# Antibody substitutions at a bacterial nuclease domain surface

The binder covers several strands and adjoining loops of a bacterial Phage-Barnase-EndoU-ColicinE5/D-RelE like nuclease 2 domain-containing protein, a surface that mixes arginines and lysines with hydrophobic residues. All structures and binding outcomes here are predicted, and none is measured.

Target: MDTVISVDGVPIRLTEERWFHIVENLDDMAGHYDDVLETVADPDLVLPGYRGSLIAVRNYGRKRYLFAIYRQVSCDDGFVITAYFDSKINRKRAIWKKT

Starting antibody Fv: VH: EVQLVQSGAEVKKPGASVKVSCKASGYSFDGYYMYWVRQAPGQGLEWIGEISPSDGETNFNEKFKSRATLTVDTSTSTAYLELSSLRSEDTAVYYCARPHPPSYWGQGTLVTVSS VL: DIQMTQSPSSLSASVGDRVTITCKASQNIIDYLAWFQQKPGKAPKGLIRSADELESGVPSRFSGSGSGTDFTLTISSLQPEDFATYYCQQYYSNVDTFGQGTKVEIK

Structure prediction before any mutation:
Amino acid sequence: MDTVISVDGVPIRLTEERWFHIVENLDDMAGHYDDVLETVADPDLVLPGYRGSLIAVRNYGRKRYLFAIYRQVSCDDGFVITAYFDSKINRKRAIWKKT
Amino acid sequence: EVQLVQSGAEVKKPGASVKVSCKASGYSFDGYYMYWVRQAPGQGLEWIGEISPSDGETNFNEKFKSRATLTVDTSTSTAYLELSSLRSEDTAVYYCARPHPPSYWGQGTLVTVSS
Amino acid sequence: DIQMTQSPSSLSASVGDRVTITCKASQNIIDYLAWFQQKPGKAPKGLIRSADELESGVPSRFSGSGSGTDFTLTISSLQPEDFATYYCQQYYSNVDTFGQGTKVEIK
């Protein structure tokens, strides 16, 4: 299990259980564990997600955006729910944008 | 703790401009969008627009786009709303907030437009 | 633009009553719906985000429900400090819009 700090300064855990779930359901995510952590820690954008989640988005080039969906439980704890690649960003309204 | 502190009340004549400031503290100002809303006396809330301090990107309510200017000064963690060609119907309390949704609000700035 | 229609525009209730306020969006906004409380002379205060997620420090008597176009704010047992105007707001589209407000008065 690894932890990174979100743009809000909240520690966000990527558990082995969540990672296994991600790669079991999304074959193209295998080999991208560190990219998920990097996306939460150093995103290009943060968007509001469903059910109080947050979406960290990072551009990996060649029309590949990594979306890391995470939840902040408190100022001291949060976790990654899921992650996936997409070629486009359908939501435009952002909470946060990289400087 | 997140705080948004706004400039004081303004009295203006029709045709003038007003510039309201919003100084942020307790978070990393440079990354977060800043939101502007107004509320005329006895009325509801009306979105004006928002700005990203990171690159100056703005989104506006079309009603205000021709008269409103949003700027930031990252060195002082301050956002500004300038509204030009003021009319009496622009009399309102003007709020800054940090979206989405706007969970942190400034205390409001009353702008009165009268001859 | 997405229009947000609140009802009722005002209501009177007694302390202890269950109060329900509705908000209808002109288009599907999924759950990108927030509720705010505003007391006279004060800035709005966030109550709920994502249709049903309470903001930090908000009493548990407040709850939200709904998705798509139809949303509800419920106060399970009205308290004297809940006298205020309540607004819904969508943050789904590129243009934010608020409901017209619902004024809650204590009998």

H: and L: mark the binder's heavy and light chains, and unprefixed residues belong to the target. Numbering is sequential along each chain. Each mutant is made from and compared with the baseline, the best design so far.

## 1. L:Y32F

L:Y32 in CDR-L1 lies against P48, G49 and Y50 and hydrogen-bonds to the P48 backbone. The prediction classifies L:Y32F as strongly affinity-reducing. The mutant cannot be placed reliably on the target. Phenylalanine lacks only the hydroxyl, which suggests that this group's hydrogen bonding matters.

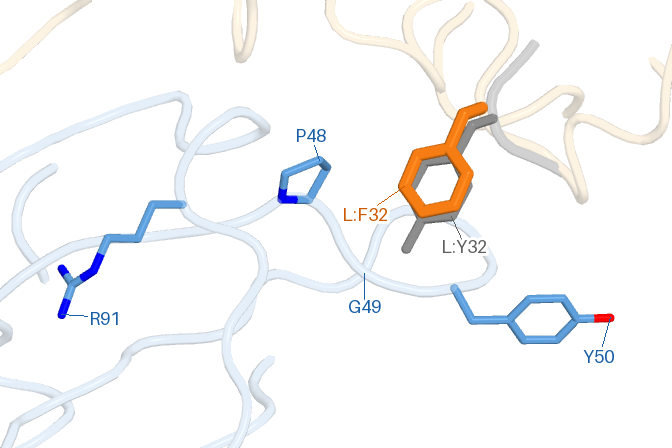
L:Y32F beside P48, G49 and Y50, with the old side chain gray, the new one orange and target residues blue. Throughout, dashed lines are the polar contacts of just the one model drawn; a bond that most other predictions lack is treated as absent in the text.

## 2. H:D55Y

H:D55 in CDR-H2 rests against K97 and forms a salt bridge with it. In the computational screen, H:D55Y is predicted to weaken binding greatly. No dependable complex emerges, plausibly because a bulky neutral ring cannot replace the charge pair.

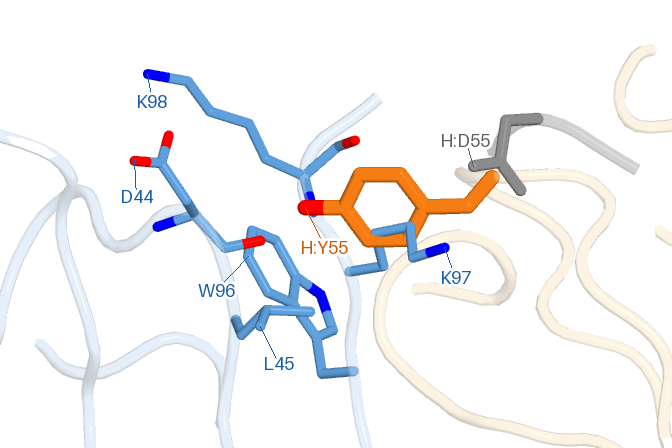
H:D55Y, overlaid on the baseline pose, near W96, K97 and K98.

## 3. H:G31D

H:G31 in CDR-H1 hydrogen-bonds to K97, backbone to backbone. Following H:G31D, predicted binding is sharply reduced. The binding geometry is uncertain, but a side chain here may disturb the close approach of the two backbones.

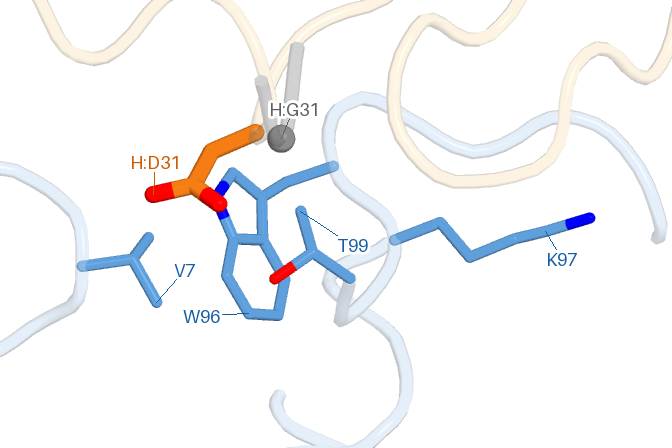
H:G31D, overlaid on the baseline pose, near V7, W96 and K97.

## 4. H:G31A and H:S52T

H:G31 makes its backbone bond to K97, which H:S52 only grazes. Together, H:G31A and H:S52T are flagged for a large drop in predicted affinity. The model settles on no clear arrangement. A need for glycine would fit both H:G31 mutants, although the threonine could also be responsible here.

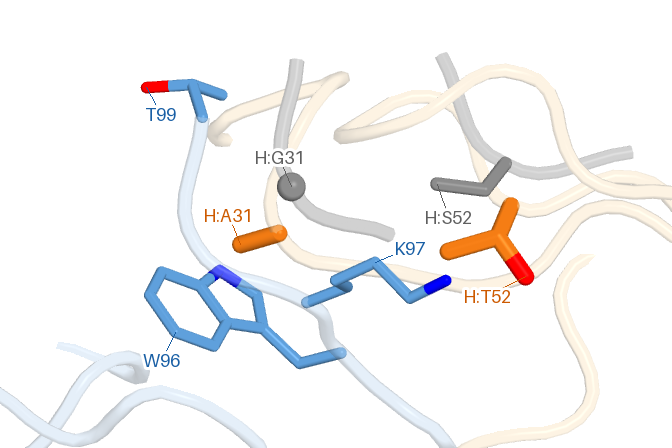
H:G31A and H:S52T, overlaid on the baseline pose, near W96, K97 and T99.

## 5. L:E53Y

L:E53 in CDR-L2 contacts R51 and forms a salt bridge with R71. Placed in the baseline, L:E53Y shifts predicted binding favorably and is carried forward.

The tyrosine lies against G52 and R71, so a broad ring may suit this spot better than a charge pair. Elsewhere, H:P101 gains contact with L54, while L:I30 leaves Y50 and L:Y32 loses its bond to P48.

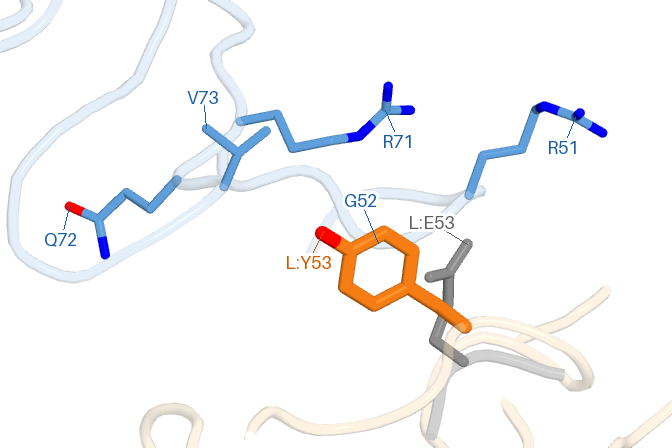
L:E53Y beside R51, G52 and R71.

## 6. L:Y32K

L:Y32 now touches G49, Y50, R91 and K92 and hydrogen-bonds to K92. L:Y32K is classed as strongly affinity-reducing in the model. Its contacts cannot be assigned with confidence. Lysine removes the ring and brings positive charge near basic residues, and both changes are probably costly.

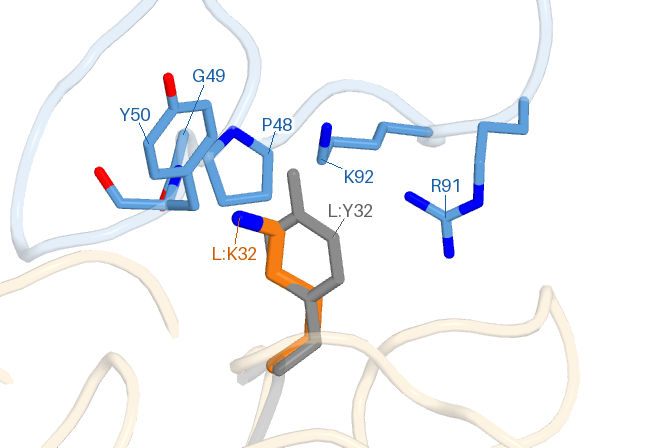
L:Y32K, overlaid on the baseline pose, near Y50, R91 and K92.

## 7. L:S50D and L:Y53S

L:S50 touches R51 and hydrogen-bonds to the G49 and G52 backbones, while L:Y53 meets G52 and R71. The screen predicts that L:S50D with L:Y53S weakens binding severely. No reliable placement results. Aspartate may sit poorly beside backbone carbonyls, and serine gives up the ring, but their effects cannot be separated.

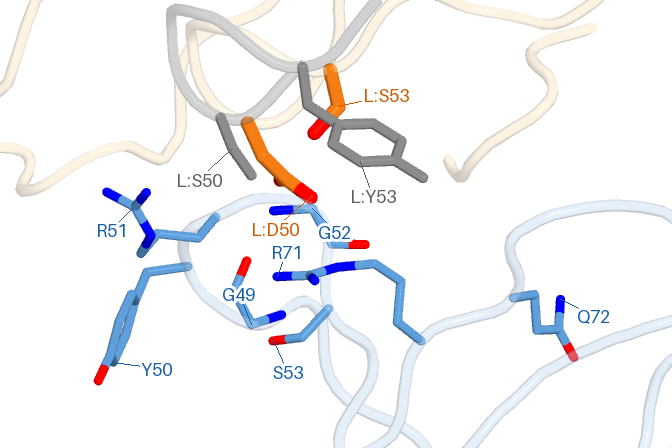
L:S50D and L:Y53S, overlaid on the baseline pose, near G49, R51, G52 and R71.

## 8. H:E57D and L:S50G

H:E57 in CDR-H2 forms a salt bridge with K97, and L:S50 bonds to the backbone on either side of R51. Following H:E57D and L:S50G, predicted binding is enhanced, and both join the baseline.

The shorter H:D57 keeps the bridge, while L:G50 only brushes R51 and G52. R51 gains a salt bridge with L:D52 and contact with L:D31, L:I30 returns to Y50, and L:Y53 leaves G52. Glycine may let the light chain settle around R51, though neither substitution is tested alone.

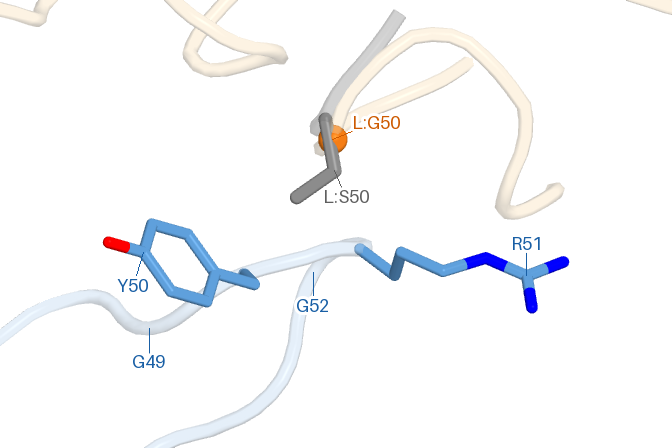
L:S50G beside G49, Y50, R51 and G52.

## 9. H:H100W

H:H100 in CDR-H3 sits against L54 and I95. With H:H100W, the computed affinity goes up, and the mutant becomes the baseline.

Tryptophan keeps those contacts, reaches V7, D8, V46 and W96, and hydrogen-bonds to D8. H:P99 also meets I95, while H:Y32 loses its bond to the V7 backbone. The larger ring probably fills this mostly hydrophobic patch more completely.

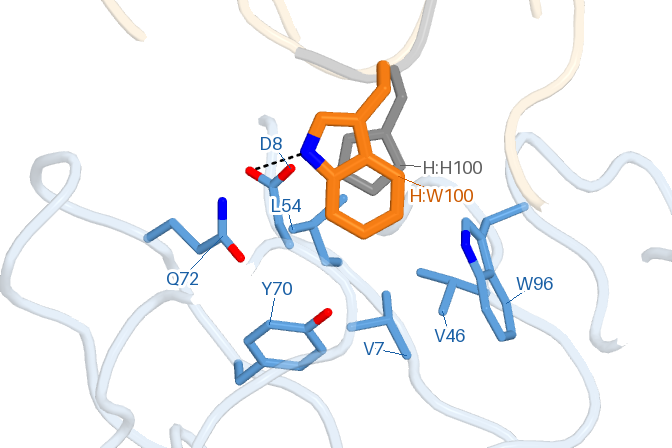
H:H100W among V7, D8, V46, L54 and W96.

## 10. H:Y33F

H:Y33 in CDR-H1 runs along A94 through K97, hydrogen-bonding to K97 and, backbone to backbone, to I95. In the baseline, H:Y33F leaves predicted binding about where it was, so it is not kept.

Phenylalanine retains the packing and the backbone bond but not the bond to K97, and H:D55 packs less closely with that lysine. The hydroxyl appears dispensable.

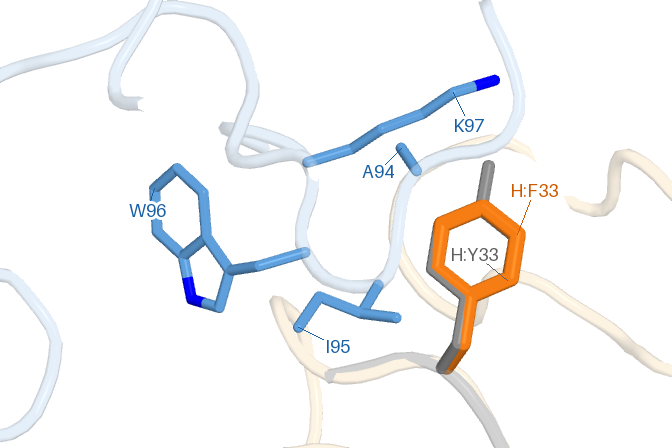
H:Y33F along A94, I95, W96 and K97.

## 11. H:S52V and L:Y53P

H:S52 scarcely reaches K97, and L:Y53 leans on R71. The mutant carrying H:S52V and L:Y53P is computed to be strongly affinity-reducing.

Valine now contacts K97, while H:Y33 and H:S54 lose hold of it. Proline touches R51 instead of R71. Crowding at the lysine, loss of the aromatic ring, or both could explain the drop.

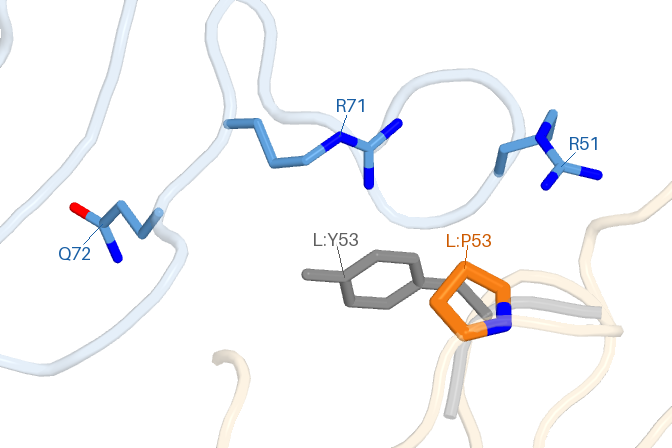
L:Y53P beside R51, R71 and Q72.

## 12. L:Y53E

L:Y53E returns the tyrosine lying against R71 to the original glutamate. The screen predicts much weaker binding. The R71 salt bridge reappears, but H:Y33 leaves W96, and H:W100 loses its V7 contact and D8 hydrogen bond. This position may influence how the whole Fv sits.

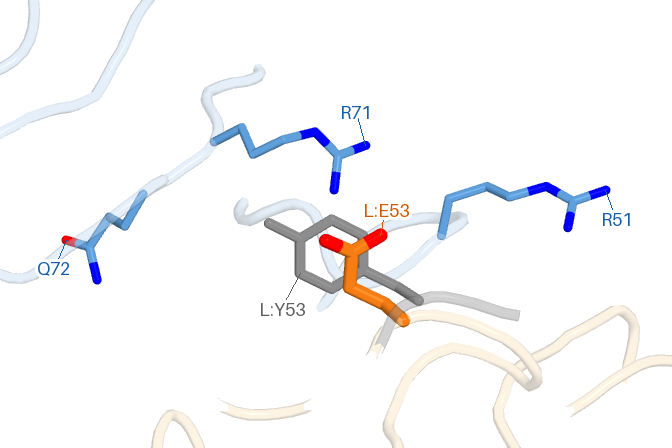
L:Y53E beside R51, R71 and Q72.

## 13. H:S54R and L:G50N

H:S54 contacts K97 and T99, while L:G50 skims R51 and G52. Following H:S54R and L:G50N, modelled binding is greatly reduced. The complex is too uncertain to read. Arginine may repel K97, or asparagine may crowd the R51 loop.

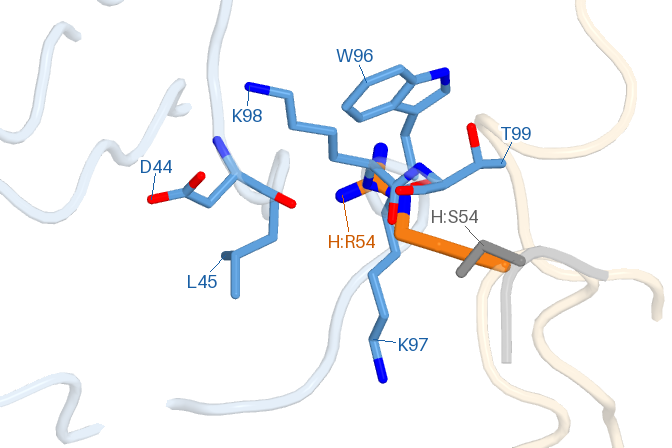
H:S54R, overlaid on the baseline pose, near K97, K98 and T99.

## 14. L:Y53D

L:Y53D puts a short acid in place of the ring against R71. Predicted affinity is flagged as far lower. Aspartate touches G52 and forms a salt bridge with R71, but H:Y33 leaves W96, H:P101 leaves L54, and L:R49 loses its bond to the G52 backbone. Charge pairing again seems a poor substitute for the ring.

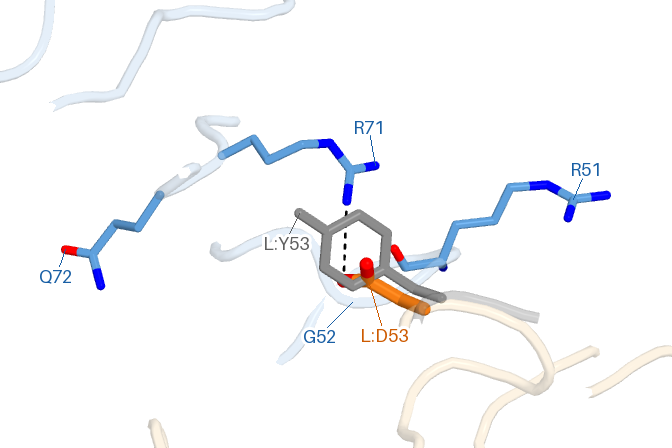
L:Y53D beside R51, G52 and R71.

## 15. H:Y35E

H:Y35 in CDR-H1 hydrogen-bonds to R93. Introduced into the baseline, H:Y35E shifts predicted binding very unfavorably.

Glutamate forms a salt bridge with R93, H:W100 trades V7 for G52, and L:Y53 bonds to the Q72 backbone. Packing is lost between H:Y33 and W96 and between H:D55 and K97. The new bridge may come at the cost of the heavy chain's fit.

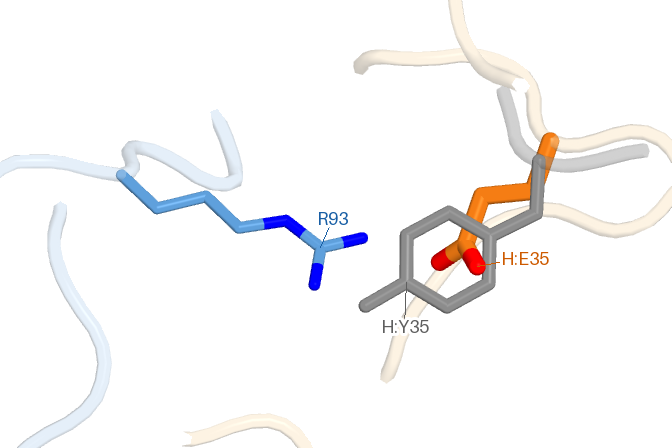
H:Y35E beside R93.

## 16. L:Y53R

L:Y53R replaces the tyrosine resting on R71 with a long, basic side chain. The prediction classes it as strongly affinity-reducing. The arginine lies close to R71 and probably repels it. H:Y33 and H:W100 both leave W96, and H:D55 no longer packs against K97.

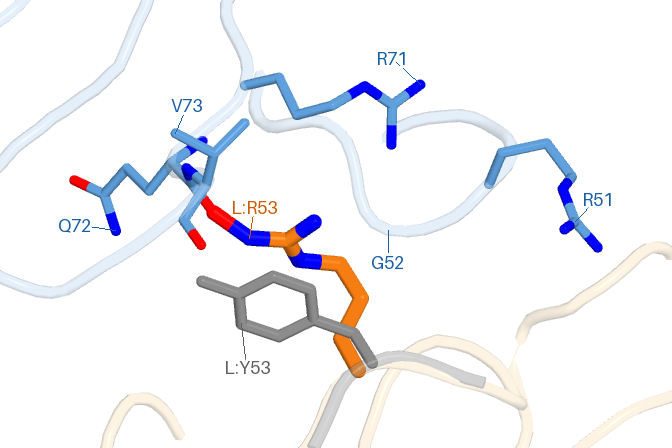
L:Y53R near R51, G52 and R71, with the baseline binder overlaid on the mutant's pose.

## The resulting design

The best design carries H:E57D, H:H100W, L:S50G and L:E53Y, and is predicted to bind far better than the starting Fv.

Final Fv: VH: EVQLVQSGAEVKKPGASVKVSCKASGYSFDGYYMYWVRQAPGQGLEWIGEISPSDGDTNFNEKFKSRATLTVDTSTSTAYLELSSLRSEDTAVYYCARPWPPSYWGQGTLVTVSS VL: DIQMTQSPSSLSASVGDRVTITCKASQNIIDYLAWFQQKPGKAPKGLIRGADYLESGVPSRFSGSGSGTDFTLTISSLQPEDFATYYCQQYYSNVDTFGQGTKVEIK

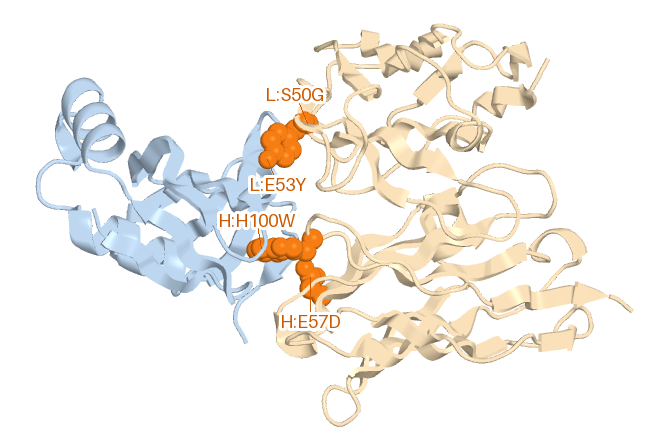
The final complex, with the target pale blue, the binder pale orange and side chains that differ from the start as orange spheres.

## What this target wants from a binder

The predictions favor aromatic side chains across the interface. Tryptophan at H:100 covers the patch around V46, L54, I95 and W96. Tyrosine at L:53 suits R71 better than either acid or arginine does. L:32 appears to need tyrosine, hydroxyl included, whereas H:33 accepts tyrosine or phenylalanine.

They also favor keeping acids around K97, at H:55 and H:57. The best model pairs H:E50 and L:D96 with R93, and L:D52 with R51, though these positions are untested. Glycine is preferred at H:31. Small residues also seem safest at L:50, H:52 and H:54, on the evidence of paired substitutions only.

The predictions argue against adding positive charge beside the target's basic residues, and against trading a tyrosine for a salt bridge at L:53 or H:35, where the new charge pair comes with lost packing elsewhere.